Changing a nanobody against a Chloroflexota glutaredoxin domain

The site on this glutaredoxin domain-containing protein from Chloroflexota posed a problem of mixed chemistry. Methionine, alanine, leucine and phenylalanine side chains, presented by helices and a loop, lay beside acidic and basic ones. A binder had to cover the nonpolar surface while leaving the charged groups either in water or with suitable partners.

Target sequence: MAIDNITVYSSNMCGACEMVKAFLALRKVTFIERNVSTDLEGRKDLMKMGYATTPVTIIGDIHISGFDAKQIDKALKDLDTSKNEQP

Starting nanobody (VHH): EVQLQASGGGFVQPGGSLRLSCAASGYISSNYLIGWFRQAPGKEREFVSAIVGGDDPLTYYADSVKGRFTISRDNSKNTVYLQMNSLRAEDTATYYCAPLTASALTKRPSDDKYWGQGTQVTVSS

Co-folded model of the target and the binder:
């Protein structure tokens, strides 16, 4: 199973971004980080989705703004269930 | 920027118990991720346990302490606790509580301002 569909949009000097990344590390999941302070395409993608601030965590189809441990935890559980549903 | 102060360390015999406290200087929200770390002399600081949430918190443990240590929080007192049971000599260390960040999990232990003084736990027969 490849780790896919988990992306964290972050920025420099962002405490909440650090907590999202730490939480995902505790859950032993990998993710792609798009730091919008240095990644202009990441910044554009974030704004296209309607978000003005970081962090935004994308887990499957779920977008979570800010550090919200319960929402991230639920989204990770739902993603795990989806990956277990084979075509 | 919330200040966290660890306390409650002491001397205990193997098999004994100890409860550490992590008091916050100000309000901490239910989405504030707090972790316990420890460092024995000559070793790198290692993750011990973490807690986040209010009424039904999420908790996490390093494999080496799972089943022996329990993390909890009392939101009315702005305090996180680490109950340590079945203590072993290898649990001897300075214990720190801090906001849990990605850098804290991966960084070398040279960030003294971030960690504070900690509290000493010594397990000795």
């Amino acid at each position: 199973m490849a780790i896919d569909n988990i992306t964290v949009y972050s920025s420099n000097m962002c405490g909440a971004c650090e907590m999202v990344k730490a939480f995902l590390a505790l859950r032993k999941v990998t993710f792609i980080e798009r730091n919008v302070s240095t990644d202009l395409e990441g910044r554009k993608d974030l704004m296209k989705m309607g978000y003005a601030t970081t962090p935004v965590t994308i887990i499957g189809d779920i977008h979570i703004s800010g550090f919200d441990a319960k929402q991230i935890d639920k989204a990770l559980k739902d993603l795990d269930t989806s990956k277990n549903e084979q075509p | 920027e919330v200040q966290l102060q660890a306390s409650g360390g002491g001397f205990v015999q193997p098999g004994g118990s100890l409860r550490l406290s992590c008091a916050a200087s100000g309000y901490i929200s239910s989405n504030y991720l707090i972790g316990w770390f420890r460092q024995a002399p000559g070793k790198e600081r290692e993750f011990v346990s973490a807690i986040v949430g209010g009424d039904d918190p999420l908790t996490y443990y390093a494999d080496s302490v799972k089943g022996r240590f329990t993390i909890s929080r009392d939101n009315s007192k702005n305090t996180v606790y680490l109950q340590m049971n079945s203590l072993r000599a290898e649990d001897t260390a300075t214990y720190y509580c801090a906001p849990l960040t990605a850098s804290a999990l991966t960084k070398r232990p040279s960030d003294d301002k971030y960690w504070g003084q900690g509290t000493q736990v010594t397990v000795s027969s």

Residues are numbered sequentially along each chain, with no antibody numbering scheme. All structures and effects on binding described here were computed, and none was measured.

At the start, the nanobody's CDR1 lay against the target's M19 and the nonpolar residues around it. CDR2 reached toward target F67, A69 and K70, CDR3 ran along the helix bearing E18 and A22, and the framework residues F47 and Y60 met target L26. Each mutant was built from and compared with the parent, meaning the best design up to that point. Changes are always in the nanobody.

Mutant 1. L33→T in CDR1 and L105→G in CDR3 were predicted to weaken binding greatly. In the parent, L33 rested on the target's M19, A22, F23, L26 and F67, and L105 covered A22. The mutant could not be placed reliably, so its contacts were unknown. Threonine is shorter and more polar than leucine, and glycine has no side chain, so both probably left nonpolar surface uncovered. The parent was kept.

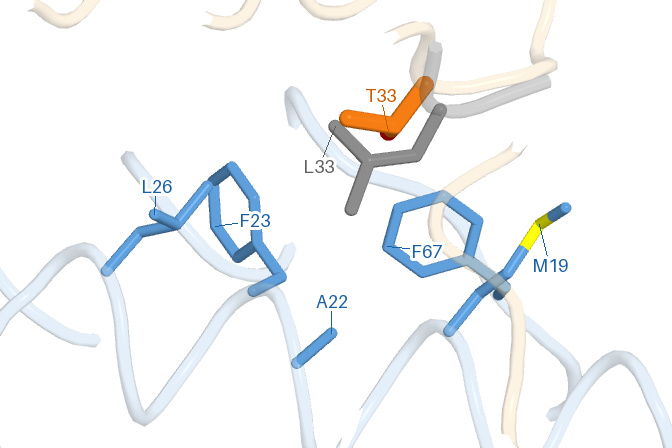
L33→T laid onto the parent's pose, with the old side chain in gray, the new one in orange and target M19, A22, F23, L26 and F67 in blue. Each close-up shows one of several predicted models, with close polar atoms joined by dashes; the text goes by what most predictions agree on, which may be fewer bonds.

Mutant 2. With L33→R and, in CDR3, A102→G, the modelled interaction became much weaker. No dependable complex emerged. Arginine would have brought a charge into the nonpolar surroundings of L33. A102 had hydrogen-bonded through its backbone to target E18 and leaned on K21; glycine can make the same bonds, but lacks the methyl group and makes a loop more flexible. Either change could have been responsible, and both were dropped.

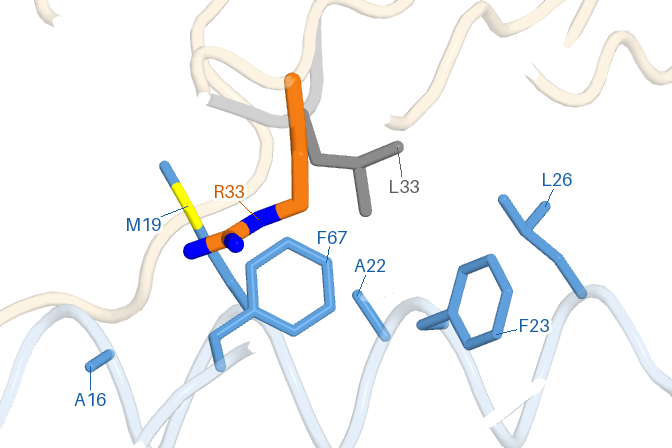
L33→R overlaid on the parent's pose, with target A16, M19, A22, F23, L26 and F67.

Mutant 3. The design carrying V52→Y in CDR2 and L100→F in CDR3 was expected to be a far weaker binder. V52 had sat against target F67 and A69, and L100 against A22 and L26. Two large rings may have crowded places that suited smaller aliphatic groups, although the pose was too uncertain to show a clash. The parent stayed.

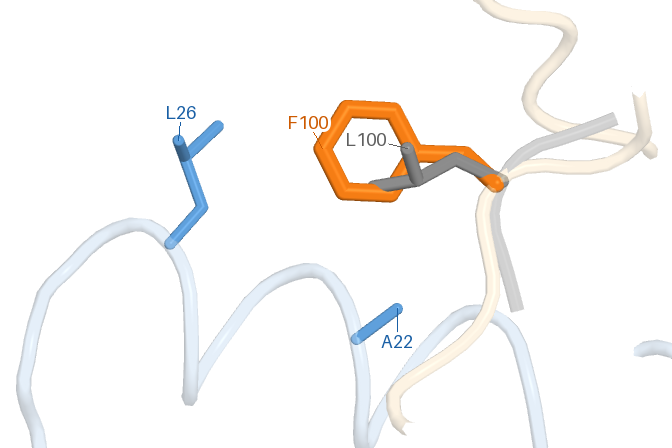
L100→F beside target A22 and L26.

Mutant 4. P99→A and L105→V, both in CDR3, were predicted to weaken binding. P99 had only grazed target M19, but proline restricts the backbone and may have helped shape the loop. Valine is a carbon shorter than leucine and might have fallen short of target A22. Without a trustworthy pose, neither explanation could be checked, and neither change was kept.

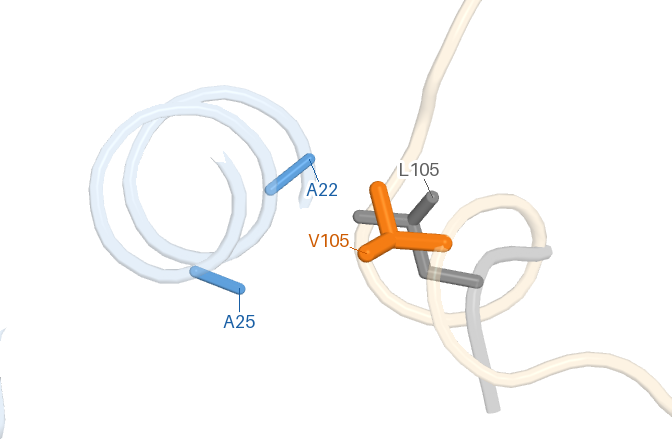
L105→V with target A22 and A25.

Mutant 5. L33→F alone made the modelled interaction stronger. The phenylalanine met the same target residues as the leucine had: M19, A22, F23, L26 and F67. The gain therefore probably came from filling this patch more completely, with a broad ring next to a methionine and the target's own aromatic groups. That reading also fitted mutants 1 and 2, which had put polar or charged groups here. This mutant became the parent.

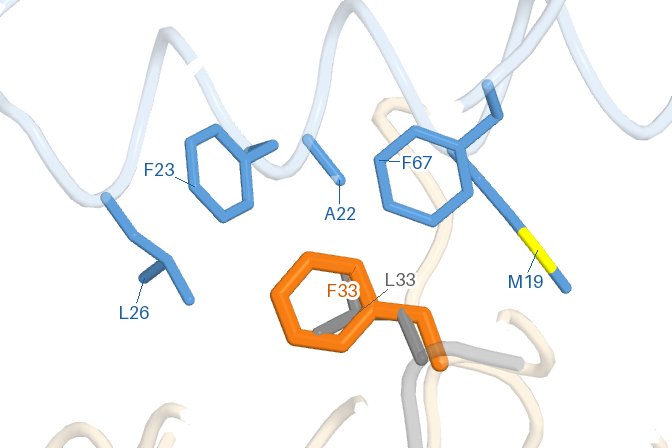
L33→F among target M19, A22, F23, L26 and F67.

Mutant 6. L100→F, now on its own, gave what was expected to be a weaker binder. The ring still lay on target A22 and L26, but the nearby nanobody residue L105 lost the contact it made with L26 in the parent. The extra bulk seemed to displace a neighbor without finding a new partner. The same leucine-to-phenylalanine exchange thus had opposite effects at positions 33 and 100, and L100 was retained.

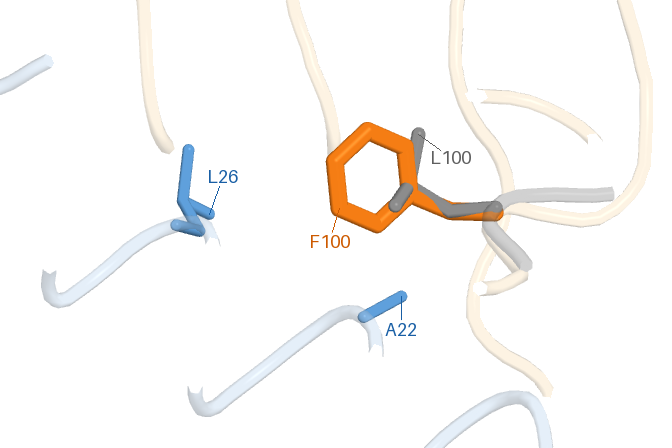
L100→F shown with target A22 and L26.

Mutant 7. Combining Y32→H in CDR1 with S103→W in CDR3 was predicted to weaken binding sharply. Y32 had covered target M19, while S103 had hydrogen-bonded to target E18 through both backbone and side chain. Tryptophan would have replaced a small, well-placed hydroxyl with a bulky ring, and histidine offered methionine a smaller, more polar face. The model settled on no reliable arrangement, and the pair was discarded.

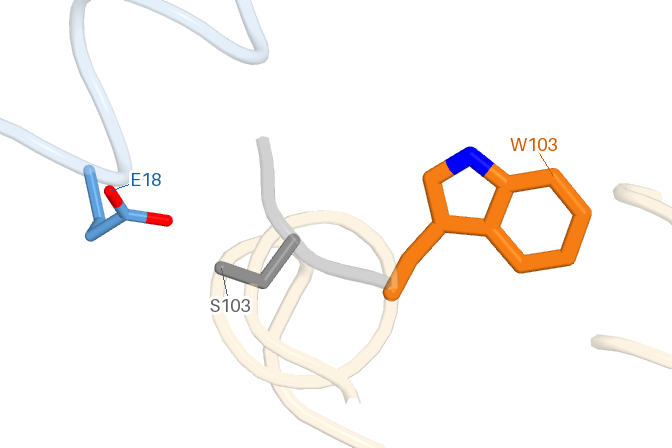
S103→W superimposed on the parent's pose near target E18.

Mutant 8. After L100→R, the modelled interaction was far weaker. No credible pose was found, and this time a single change was responsible. The leucine's partners, target A22 and L26, can neither balance a charge nor accept side-chain hydrogen bonds, so burying a long, charged arginine there was probably costly. The parent was unchanged.

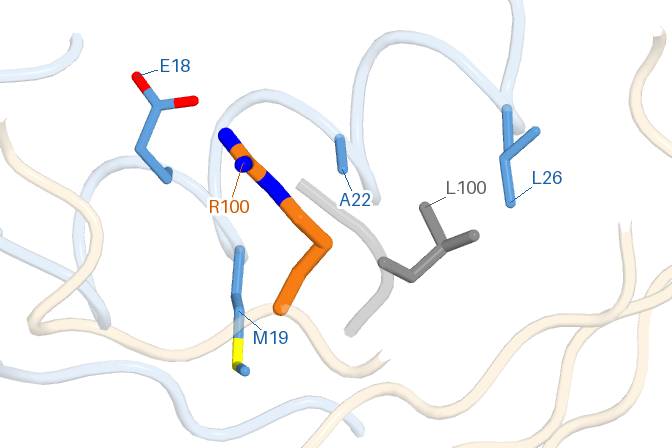
L100→R placed on the parent's pose, with target E18, M19, A22 and L26.

Mutant 9. T106→Y and P109→I, both in CDR3, were predicted to strengthen binding. Neither original residue had a persistent contact with the target. Afterwards Y106 just brushed target A25, and I109 still made no lasting contact. So little new contact did not explain the gain well; an effect on the loop's shape was possible, and the credit could not be assigned to either change. Both were carried forward in the new parent.

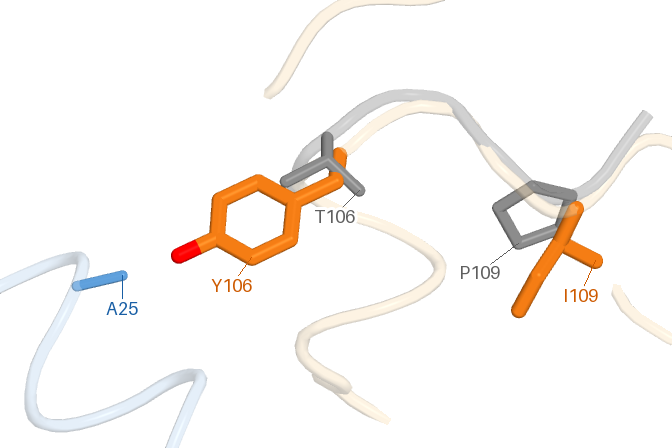
T106→Y and P109→I, with target A25.

Mutant 10. The L100→H mutant was expected to bind much more weakly. Its position on the target was left uncertain. Histidine is mostly uncharged at neutral pH, but its ring nitrogens need hydrogen-bond partners, which the side chains of target A22 and L26 could not supply. This suggested that polarity, even without a full charge, was unwelcome here. Leucine stayed.

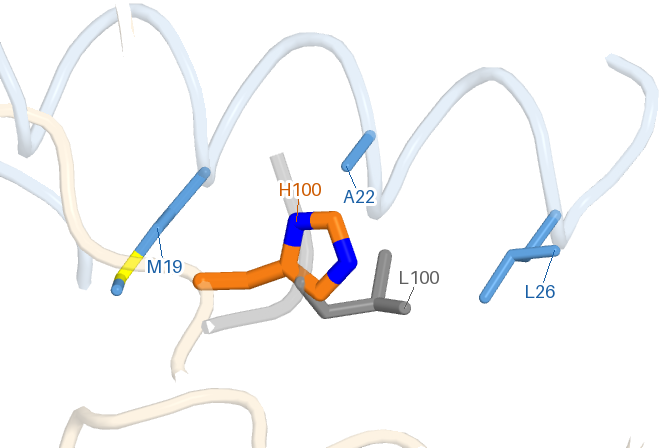
L100→H overlaid on the parent's pose beside target M19, A22 and L26.

Mutant 11. L100→R, made this time in the parent containing Y106 and I109, was predicted to weaken binding severely. As in mutant 8, no reliable complex formed in the model. The changes further along CDR3 had evidently not made the spot over target A22 and L26 any more hospitable to arginine, and it was rejected again.

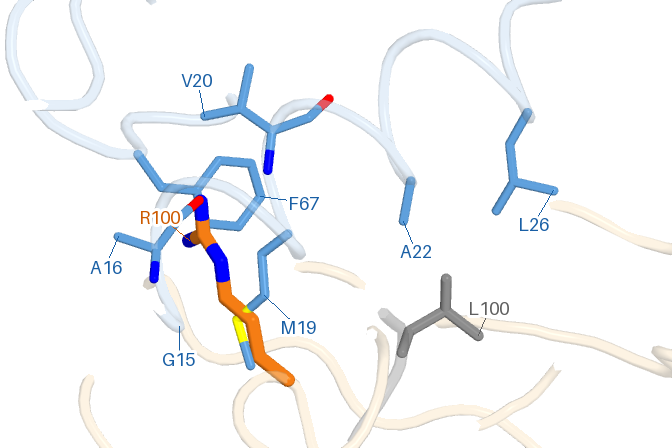
L100→R laid onto the parent's pose, with target residues including M19, A22, L26 and F67.

Mutant 12. With N31→R and Y32→L in CDR1, the modelled interaction got weaker. In the parent, N31 lay against target F67 and hydrogen-bonded to the backbone of A69. Arginine lost that bond and only skimmed M19 and F67. L32 made just a glancing contact with M19, which the tyrosine had covered, and nanobody V52 lost the contact it had by then with target F23. The pair appeared to loosen this side of the interface and was not kept.

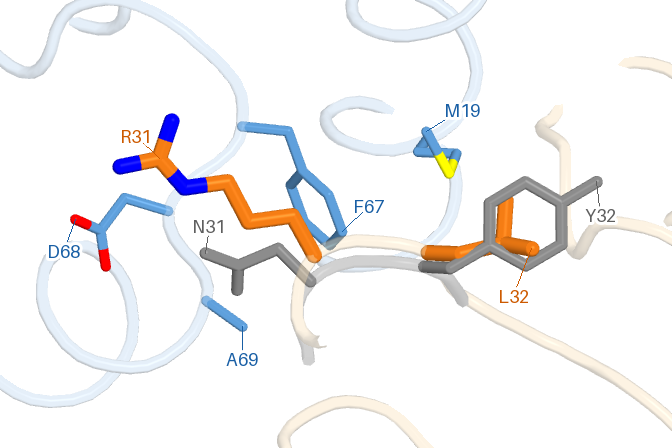
N31→R and Y32→L with target M19, F67, D68 and A69.

Mutant 13. Y106→R and S110→D in CDR3 left predicted binding about the same. Arginine gave up the light touch on target A25 and came near target K21, another positive charge, while position 110 had no stable contact as either serine or aspartate. These peripheral positions were probably exposed enough for water to screen the charges. The result also hinted that the tyrosine ring was not essential. With no gain, the parent remained.

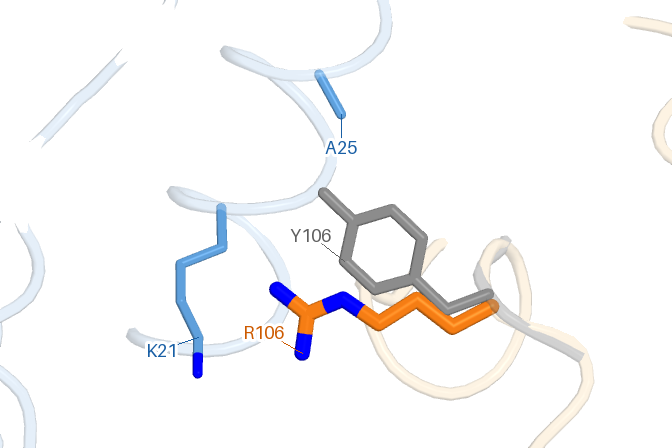
Y106→R near target K21 and A25.

Mutant 14. Y32→L together with L58→D in CDR2 was expected to give a much weaker binder. L58 had lain across target F23, A69, K70 and D73. Aspartate might have paired with K70, but it would also have removed nonpolar cover and put a negative charge near D73. No dependable pose resulted. Because mutant 12 had kept its pose despite Y32→L, suspicion fell more on L58→D, though that change was not tested alone. Both were dropped.

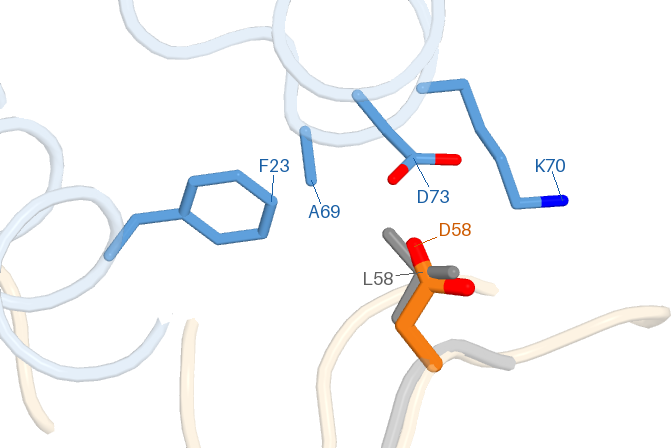
L58→D superimposed on the parent's pose, with target F23, A69, K70 and D73.

Mutant 15. V52→I and A102→G were predicted to weaken binding by a large margin. In this parent, V52 nestled against target F23, F67 and A69, where isoleucine would have needed room for another carbon. Glycine may have loosened the stretch of backbone that bonded to target E18. As with the earlier A102→G combination, the complex could not be modelled with confidence, and the parent was retained.

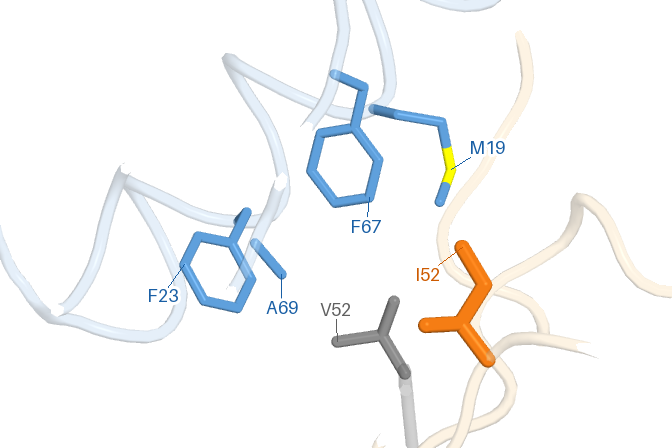
V52→I with target M19, F23, F67 and A69.

Mutant 16. L100→Y made the modelled interaction far weaker. The mutant had no convincing pose. Tyrosine combined the bulk of phenylalanine with a polar hydroxyl, and both plausibly worked against it over target A22 and L26. Every replacement tried here was larger than leucine, and the polar ones cost more than phenylalanine alone had. L100 was kept.

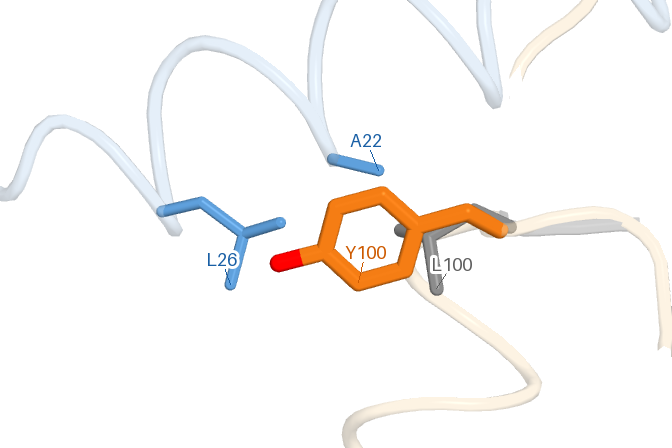
L100→Y placed on the parent's pose beside target A22 and L26.

Mutant 17. V52→I by itself was predicted to weaken binding. Isoleucine kept the valine's contacts with target F23, F67 and A69, but nanobody L58 lost its hold on A69 and K70. One extra carbon seemed enough to push a neighbor aside, much as in mutant 6. The loss was smaller than in mutant 15, which implied that A102→G had added to the damage there. Valine stayed.

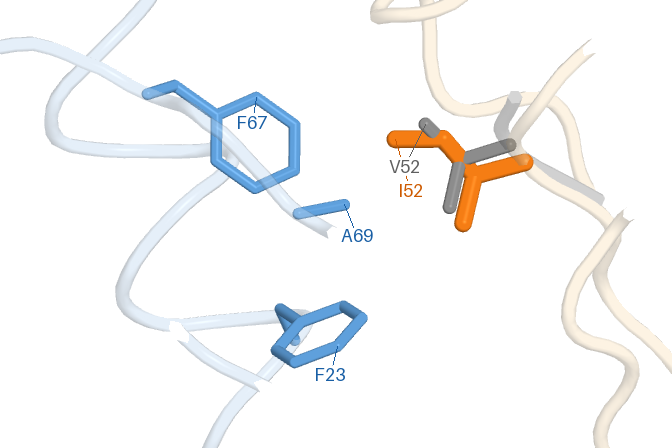
V52→I against target F23, F67 and A69.

The best design overall was mutant 9, carrying L33→F, T106→Y and P109→I. It was expected to be a much stronger binder than the starting nanobody, and its interface was modelled with confidence.

Final nanobody: EVQLQASGGGFVQPGGSLRLSCAASGYISSNYFIGWFRQAPGKEREFVSAIVGGDDPLTYYADSVKGRFTISRDNSKNTVYLQMNSLRAEDTATYYCAPLTASALYKRISDDKYWGQGTQVTVSS

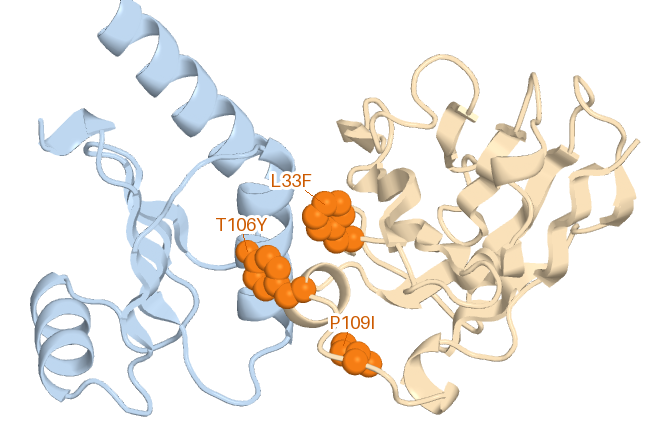
The whole final complex, with the target in pale blue, the nanobody in pale orange and the side chains that differ from the start as orange spheres.

For this target, the predictions favored a closely fitted nonpolar center. Nanobody position 33 did best with phenylalanine on target M19, A22, F23, L26 and F67. Its surroundings favored aliphatic side chains with no extra bulk: valine at 52 and leucine at 100, along with leucines at 58 and 105, which were varied only in pairs of changes. Framework residues F47 and Y60 added aromatic cover on target L26 but were never varied.

Around that center, the predictions favored keeping Y32 over target M19, N31 bonded to the backbone of A69, and the small A102 and S103 bonded to E18, again on evidence from paired changes. Y106 and I109 helped as a pair, and positions 106 and 110 together tolerated charge. The things to avoid were polar or charged groups on the nonpolar patch, glycine in the contacting part of CDR3, and larger side chains at 52 or 100, which could keep their own contacts while costing a neighbor its grip.